# Designing a minibinder against a Thalassotalea ABM domain

A methionine on one of the target's helices is the most distinctive residue of this site, with side chains from two binder helices gathered around it. The target is an ABM domain-containing protein from Thalassotalea, and the binder is a 65-residue minibinder. All structures and binding effects described here come from computation rather than experiment.

Target sequence: MIHRVNQFYAADNQAQSLKEFFQELVDYINNSEGCMGCQLLQDEQDDSHFVILEQWQTKEAHQASLNQYPADKMQAAMPLFGKPPEGDYYTLIKE

Starting binder: DEEMSEEEKELEEMFRKAIEGVKNGKIDIKKLAKLLFLAMYGMDNERLKRLYRELMSLYFKKRKQ

In silico complex, binder last:
């Protein structure tokens, strides 16, 4: 099991649109083979700041989910981001 | 840094071509979106992360102009 933690910032006036996009993205991720869980978080002090926490059986399952995500949806989301997304893999140490 | 999978080598080439395209004003938004989503999903290679940051810095700077 591997964890993914991603951080995002919406473009000006796009926080609600980005939130709606992520709600749909999280549904896609949760239905992907090898996904063990996915949580969408919004910063309480900055509505434009989001975190997505993902749990995957393997990095390969995570990457396969990416390859199947619709390209037109990827393209449509680009104007919603205000900063480059950032993320890394983590191993679970303790629950 | 020394050992990359074939998929990572292909990604590096994609990043380098996309950077050149943005510098030359010839942005393929579909490929750019794909590379941004790959950063969301799968990069733990420091060379690829540096290329991603370079590409996105160029893109977001040009988008604001």
């Amino acid at each position: 099991m591997i964890h993914r933690v991603n951080q995002f910032y919406a473009a000006d006036n796009q926080a609600q649109s980005l939130k709606e996009f992520f709600q749909e993205l999280v549904d896609y991720i949760n239905n992907s083979e090898g996904c063990m869980g996915c949580q969408l978080l919004q910063d309480e002090q900055d509505d434009s700041h989001f975190v997505i926490l993902e749990q995957w059986q393997t990095k390969e399952a995570h990457q396969a989910s990416l390859n199947q995500y619709p390209a037109d949806k990827m393209q449509a989301a680009m104007p919603l981001f205000g900063k480059p997304p950032e993320g890394d893999y983590y191993t679970l140490i303790k629950e | 840094d020394e050992e990359m999978s074939e998929e990572e080598k292909e990604l590096e080439e994609m990043f380098r071509k996309a950077i050149e395209g943005v510098k030359n004003g010839k942005i393929d938004i579909k490929k750019l979106a794909k590379l941004l989503f790959l950063a969301m999903y799968g990069m733990d290679n420091e060379r690829l992360k540096r290329l991603y940051r370079e590409l996105m810095s160029l893109y977001f700077k040009k988008r604001k102009q």

That methionine is target M78. Binder helix 2 runs past it and on to target M74, L66 and H62. A binder loop then passes target K59 and Y89, and helix 3 returns along the target stretch from D88 back to M78. Mutations are always in the binder, and each variant is compared with the parent sequence, the best design up to that point.

## The acidic edge and the face of helix 2

The first variant is K49R, and its predicted effect on binding is neutral. On helix 3, binder K49 forms a salt bridge with target D88, and arginine does the same. Either positive side chain appears to serve, so the parent sequence keeps lysine.

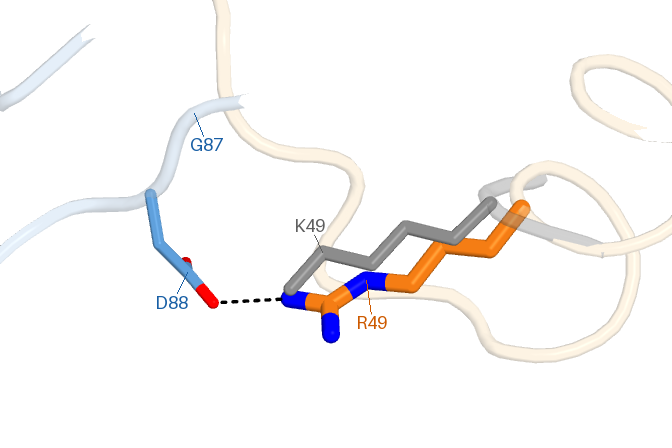
Binder K49R beside target G87 and D88, with the old side chain in gray, the new one in orange and target residues in blue. Here and below, any dashes link polar atoms that lie close in one sampled model; the description keeps to bonds found in a majority of the models.

Carrying L38M+A39I, the binder is expected to bind about as before. Methionine at binder position 38 rests against target L66 just as leucine does. Binder A39 makes a backbone hydrogen bond to target R4, whereas isoleucine only grazes that residue. Together the two helix 2 mutations are tolerated, but neither is kept.

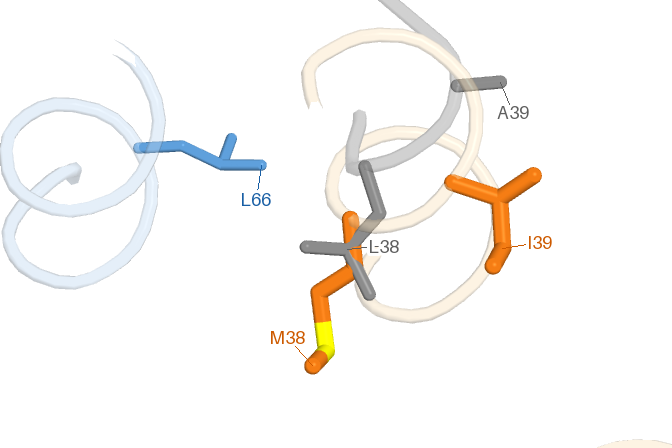
Binder L38M+A39I near target L66.

Judged against the parent sequence, the computed effect of I29V is neutral. The shorter branched side chain still reaches target Q75 and M78 from helix 2, which may be enough, even though binder L32 loses touch with target M78 and binder Y52 with target P84. Isoleucine stays.

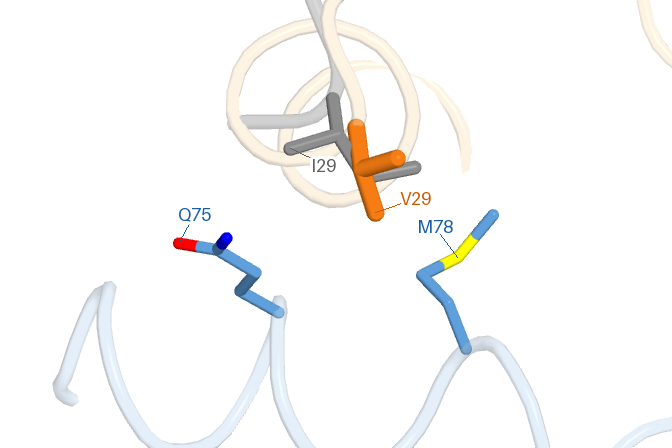
Binder I29V with target Q75 and M78.

If the binder is given M40Y, it is predicted to bind no differently. Tyrosine preserves the backbone hydrogen bond to target R4 and the packing against target F8 and P85, and it also reaches target N6. There seems to be room for a ring at this end of helix 2 but little reward for it, and methionine is retained.

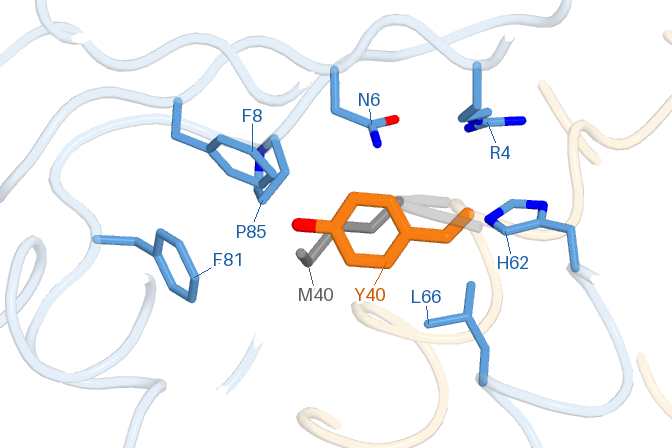
Binder M40Y among target R4, N6, F8, H62, L66, F81 and P85.

## Helix 3 and the target from M78 to P85

With R63Y, the binder's predicted affinity falls. Binder R63 hydrogen-bonds to the backbone of target M78 and F81, while tyrosine finds no lasting contact. Arginine is long and flexible and ends in several hydrogen-bond donors, which probably suits these backbone carbonyls better than a rigid ring does. The mutation is dropped.

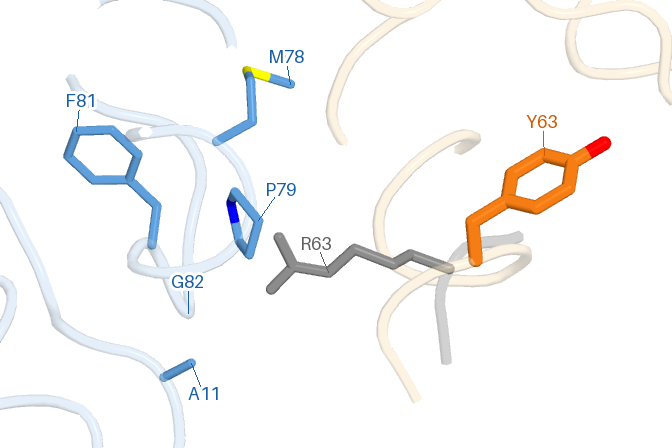
Binder R63Y near target A11, M78, P79, F81 and G82.

Owing to Y52F, the modelled complex weakens. Binder Y52 lies against target P84 and hydrogen-bonds to the backbone of target P85. Phenylalanine touches P85 but has no hydroxyl to make that bond, and elsewhere binder F37 parts from target F21. Either loss could contribute in this parent sequence, which keeps its tyrosine.

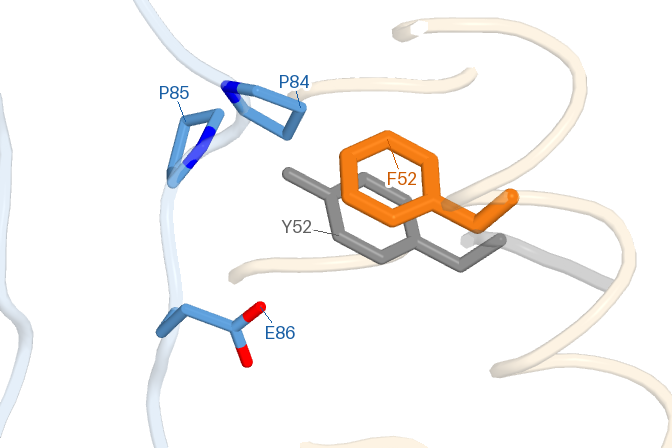
Binder Y52F beside target P84, P85 and E86.

For Y59I, the predicted effect is strongly unfavorable. Binder Y59 sits against target M78, but with isoleucine the binder cannot be placed reliably on the target, so there are no new contacts to interpret. One possibility is that a short, beta-branched side chain cannot cover the methionine as a broad ring does. Tyrosine remains.

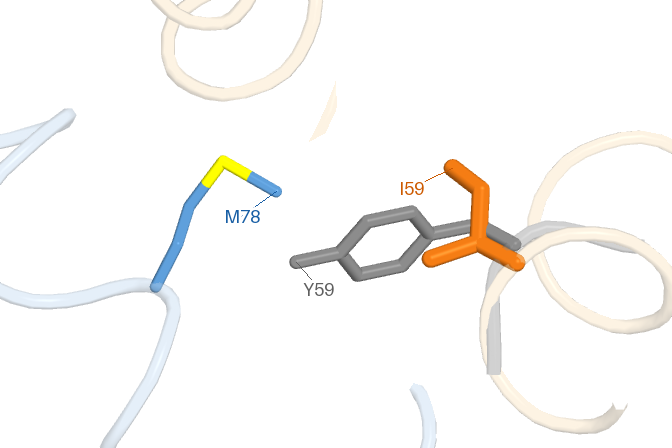
Binder Y59I with target M78.

## The end of helix 2 and the nearby salt bridges

Bearing Y41G+D44E, the binder is predicted to bind far more readily. At the end of helix 2, binder Y41 presses against the target's I29, H62 and L66. Glycine gives up that packing and a backbone hydrogen bond to target H62, while keeping the one to target Y89. In the loop, binder E44 preserves aspartate's salt bridge to target K59 and its contact with target Y89, and its longer chain also lies along K59.

The neighbors adjust too. The backbone of binder M40 now bonds to target H62, and binder K34 bonds to the backbone of target N67, although binder Y52 leaves target P84. Removing the ring may let the helix seat more comfortably, but the two mutations arrive together and neither can take the credit alone. Both enter the parent sequence.

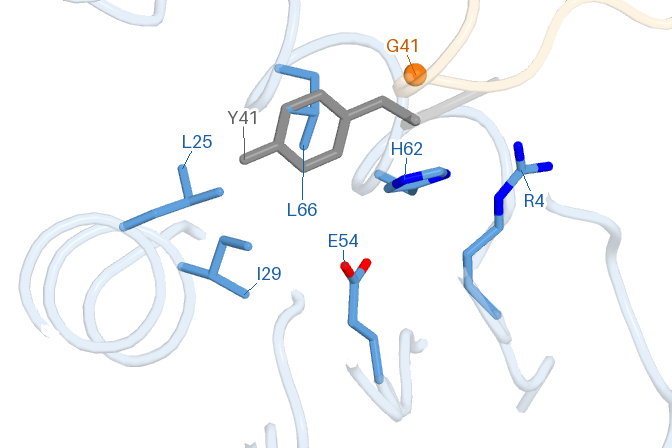
Binder Y41G among target R4, L25, I29, E54, H62 and L66.

Against this new parent sequence, the effect of G41V is a large reduction in predicted binding. Valine keeps the backbone bond to target Y89 and adds packing against target Q63 and L66. Further along the helix, however, binder K34 loses target M74 and its bond to the N67 backbone, and binder F37 loses target Y69. Bulk at position 41 seems to gain local contacts at the expense of the fit of the whole helix. Glycine stays.

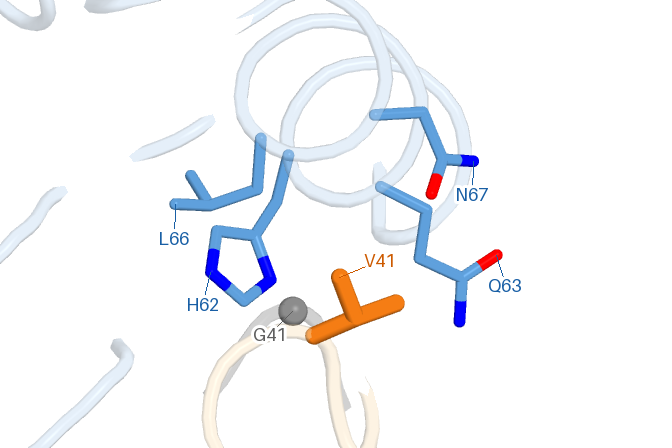
Binder G41V with target H62, Q63, L66 and N67.

Given G41A+R63D, the binder is expected to bind worse. Alanine makes backbone bonds to target H62 and Y89 and touches target L66, while binder K34 loses target M74 and binder E44 loses target Y89. Aspartate at binder position 63 forfeits arginine's bonds to the backbone of target M78 and F81 and holds no contact of its own. That loss echoes R63Y and might explain the result by itself, so the cost of alanine is unknown. Neither mutation is kept.

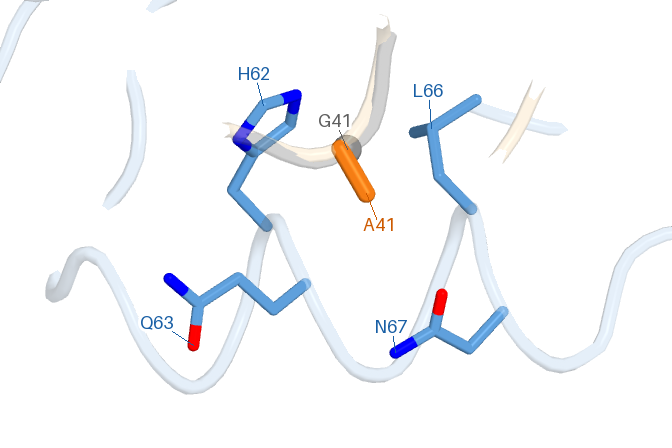
Binder G41A with target H62, Q63, L66 and N67.

When K49R is made in the current parent sequence, computed affinity holds steady. Here binder K49 only brushes target D88, and arginine restores a full salt bridge. The restored pair brings no evident benefit, perhaps because water competes well for both charges. Lysine is again retained.

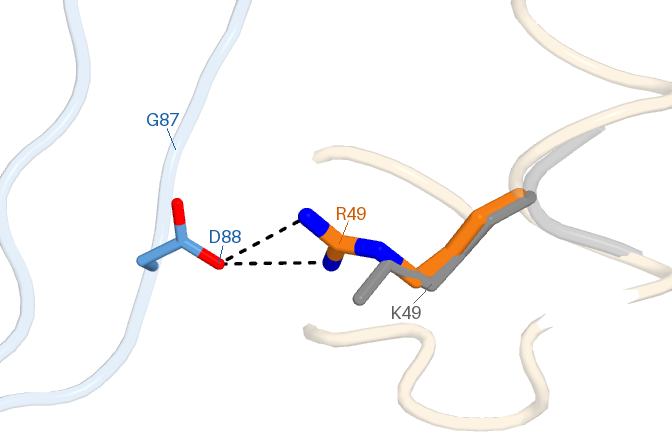
Binder K49R beside target G87 and D88.

## The target loops around Y69 and G82

Owing to F37L, the modelled complex strengthens. On helix 2, binder F37 contacts target F21, L66, Y69 and M74, whereas leucine sits against target Y69, A71 and M74. Binder L36 and M40 now reach target M74 as well. In exchange, binder K34 loses target M74, binder L36 loses target F81, and binder A39 loses its backbone bond to target R4. The smaller hydrophobic side chain may allow its neighbors to close around M74. F37L joins the parent sequence.

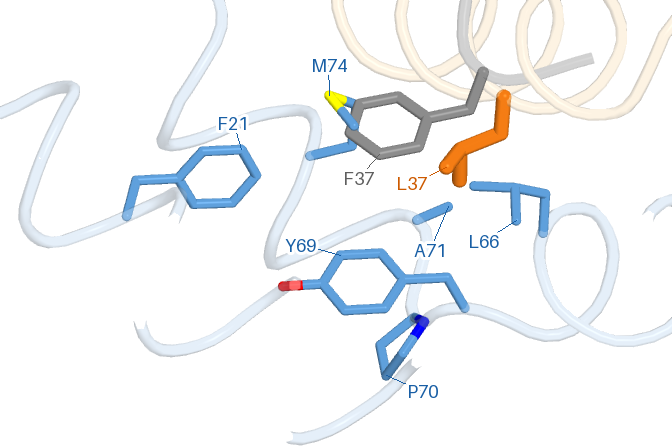
Binder F37L among target F21, L66, Y69, P70, A71 and M74.

The next variant is F60I, and its predicted effect is favorable. On helix 3, binder F60 spreads over target F81, G82, K83 and P84, while isoleucine touches only G82 and K83. Elsewhere binder L36 regains target F81, binder Y52 settles against target P85 and binder K34 meets target A71. Binder K34 and L38 give up contacts with target N67, and binder L37 leaves target A71. A compact side chain may fit this loop more easily, although such a mixed exchange does not clearly explain the gain. F60I is carried forward.

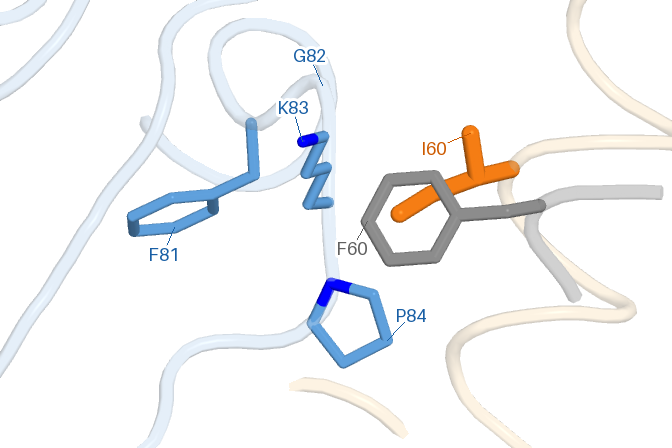
Binder F60I beside target F81, G82, K83 and P84.

## Around target P85 and E86

With R53A in place, the binder is predicted to bind much as before. On helix 3, binder R53 lies against target E86 and forms a salt bridge with it, while alanine only just reaches target P84. Binder Y59 gains a hydrogen bond to the backbone of target M78. Either the salt bridge contributes little or the new bond offsets its loss. The parent sequence keeps arginine.

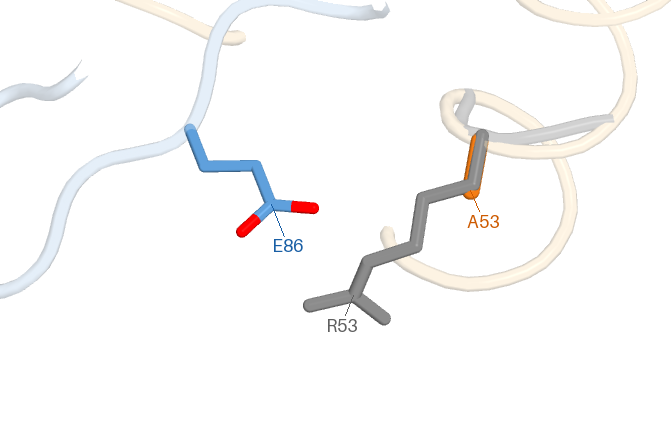
Binder R53A with target E86.

Relative to the parent sequence, M40L has a neutral effect on computed binding. Binder M40 touches target F8, L66 and M74, and its backbone bonds to target H62. Leucine keeps F8 and H62, loses L66 and M74, and adds a backbone bond to target R4. Binder Y59 again bonds to the backbone of target M78. As with M40Y, the position appears to accept different large, mostly nonpolar side chains. Methionine stays.

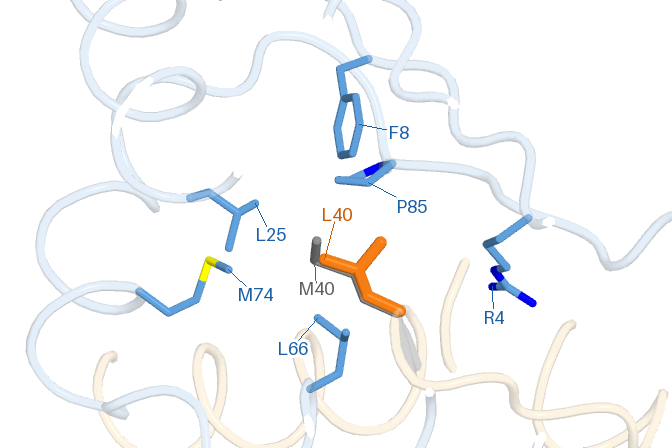
Binder M40L among target R4, F8, L25, L66, M74 and P85.

If the binder is given S5N+Y52F, it is expected to bind about equally well. Binder position 5 lies in a loop and has no persistent target contact as serine or asparagine. Binder F52 stays against target P85 without tyrosine's hydrogen bond, and binder M56 now touches that proline too. Y52F alone lowers predicted binding in the starting design, so the value of the hydroxyl seems to depend on context. Whether the difference comes from S5N or from the mutations adopted since is unresolved. The parent sequence is unchanged.

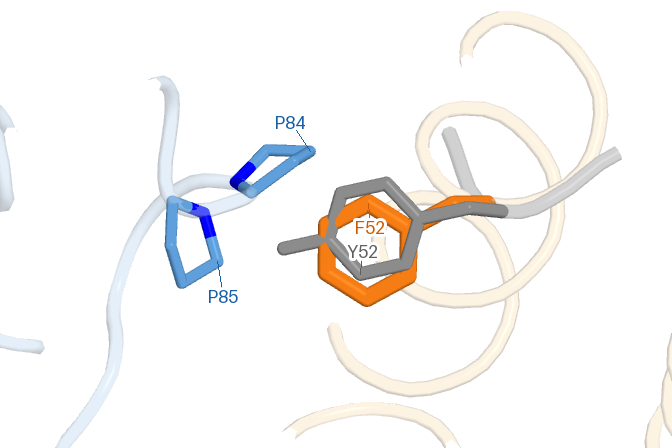
Binder Y52F beside target P84 and P85.

## The interface as a whole

The best design carries F37L+Y41G+D44E+F60I. It is predicted to bind far better than the starting binder, and its interface is modelled with confidence.

Final binder: DEEMSEEEKELEEMFRKAIEGVKNGKIDIKKLAKLLLLAMGGMENERLKRLYRELMSLYIKKRKQ

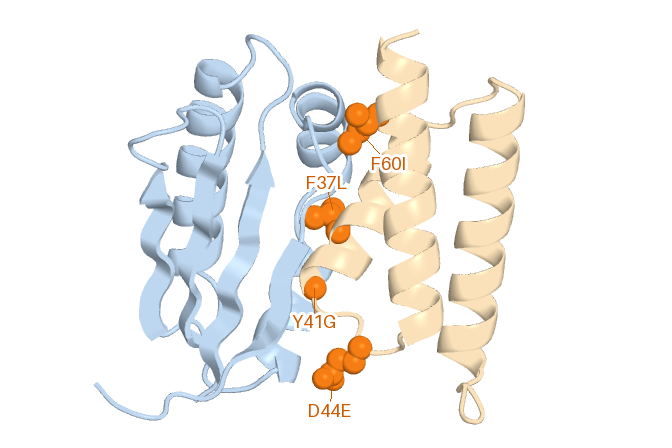
The whole final complex, with the target in pale blue, the binder in pale orange and the side chains that differ from the start as orange spheres.

The predictions favor a hydrophobic face over target M74 and M78, supplied by binder I29, L32, A33, L36, L37 and M40 on helix 2 and by M56 and Y59 on helix 3. They favor keeping tyrosine at binder position 59 and arginine at 63, where it can hydrogen-bond to the target backbone around M78 and F81. Tyrosine is the safer choice at binder position 52, facing target P85.

Elsewhere the predictions prefer something smaller than an aromatic ring: leucine at binder position 37, isoleucine at 60, and glycine at 41 together with glutamate at 44, opposite target K59. Binder positions 29 and 40 tolerate the substitutions tried, and restoring the salt bridge to target D88 or removing the one to target E86 changes little. The mutations to avoid, by these predictions, are above all valine at binder position 41 and isoleucine at 59, followed by replacements at 63 that let go of the target backbone.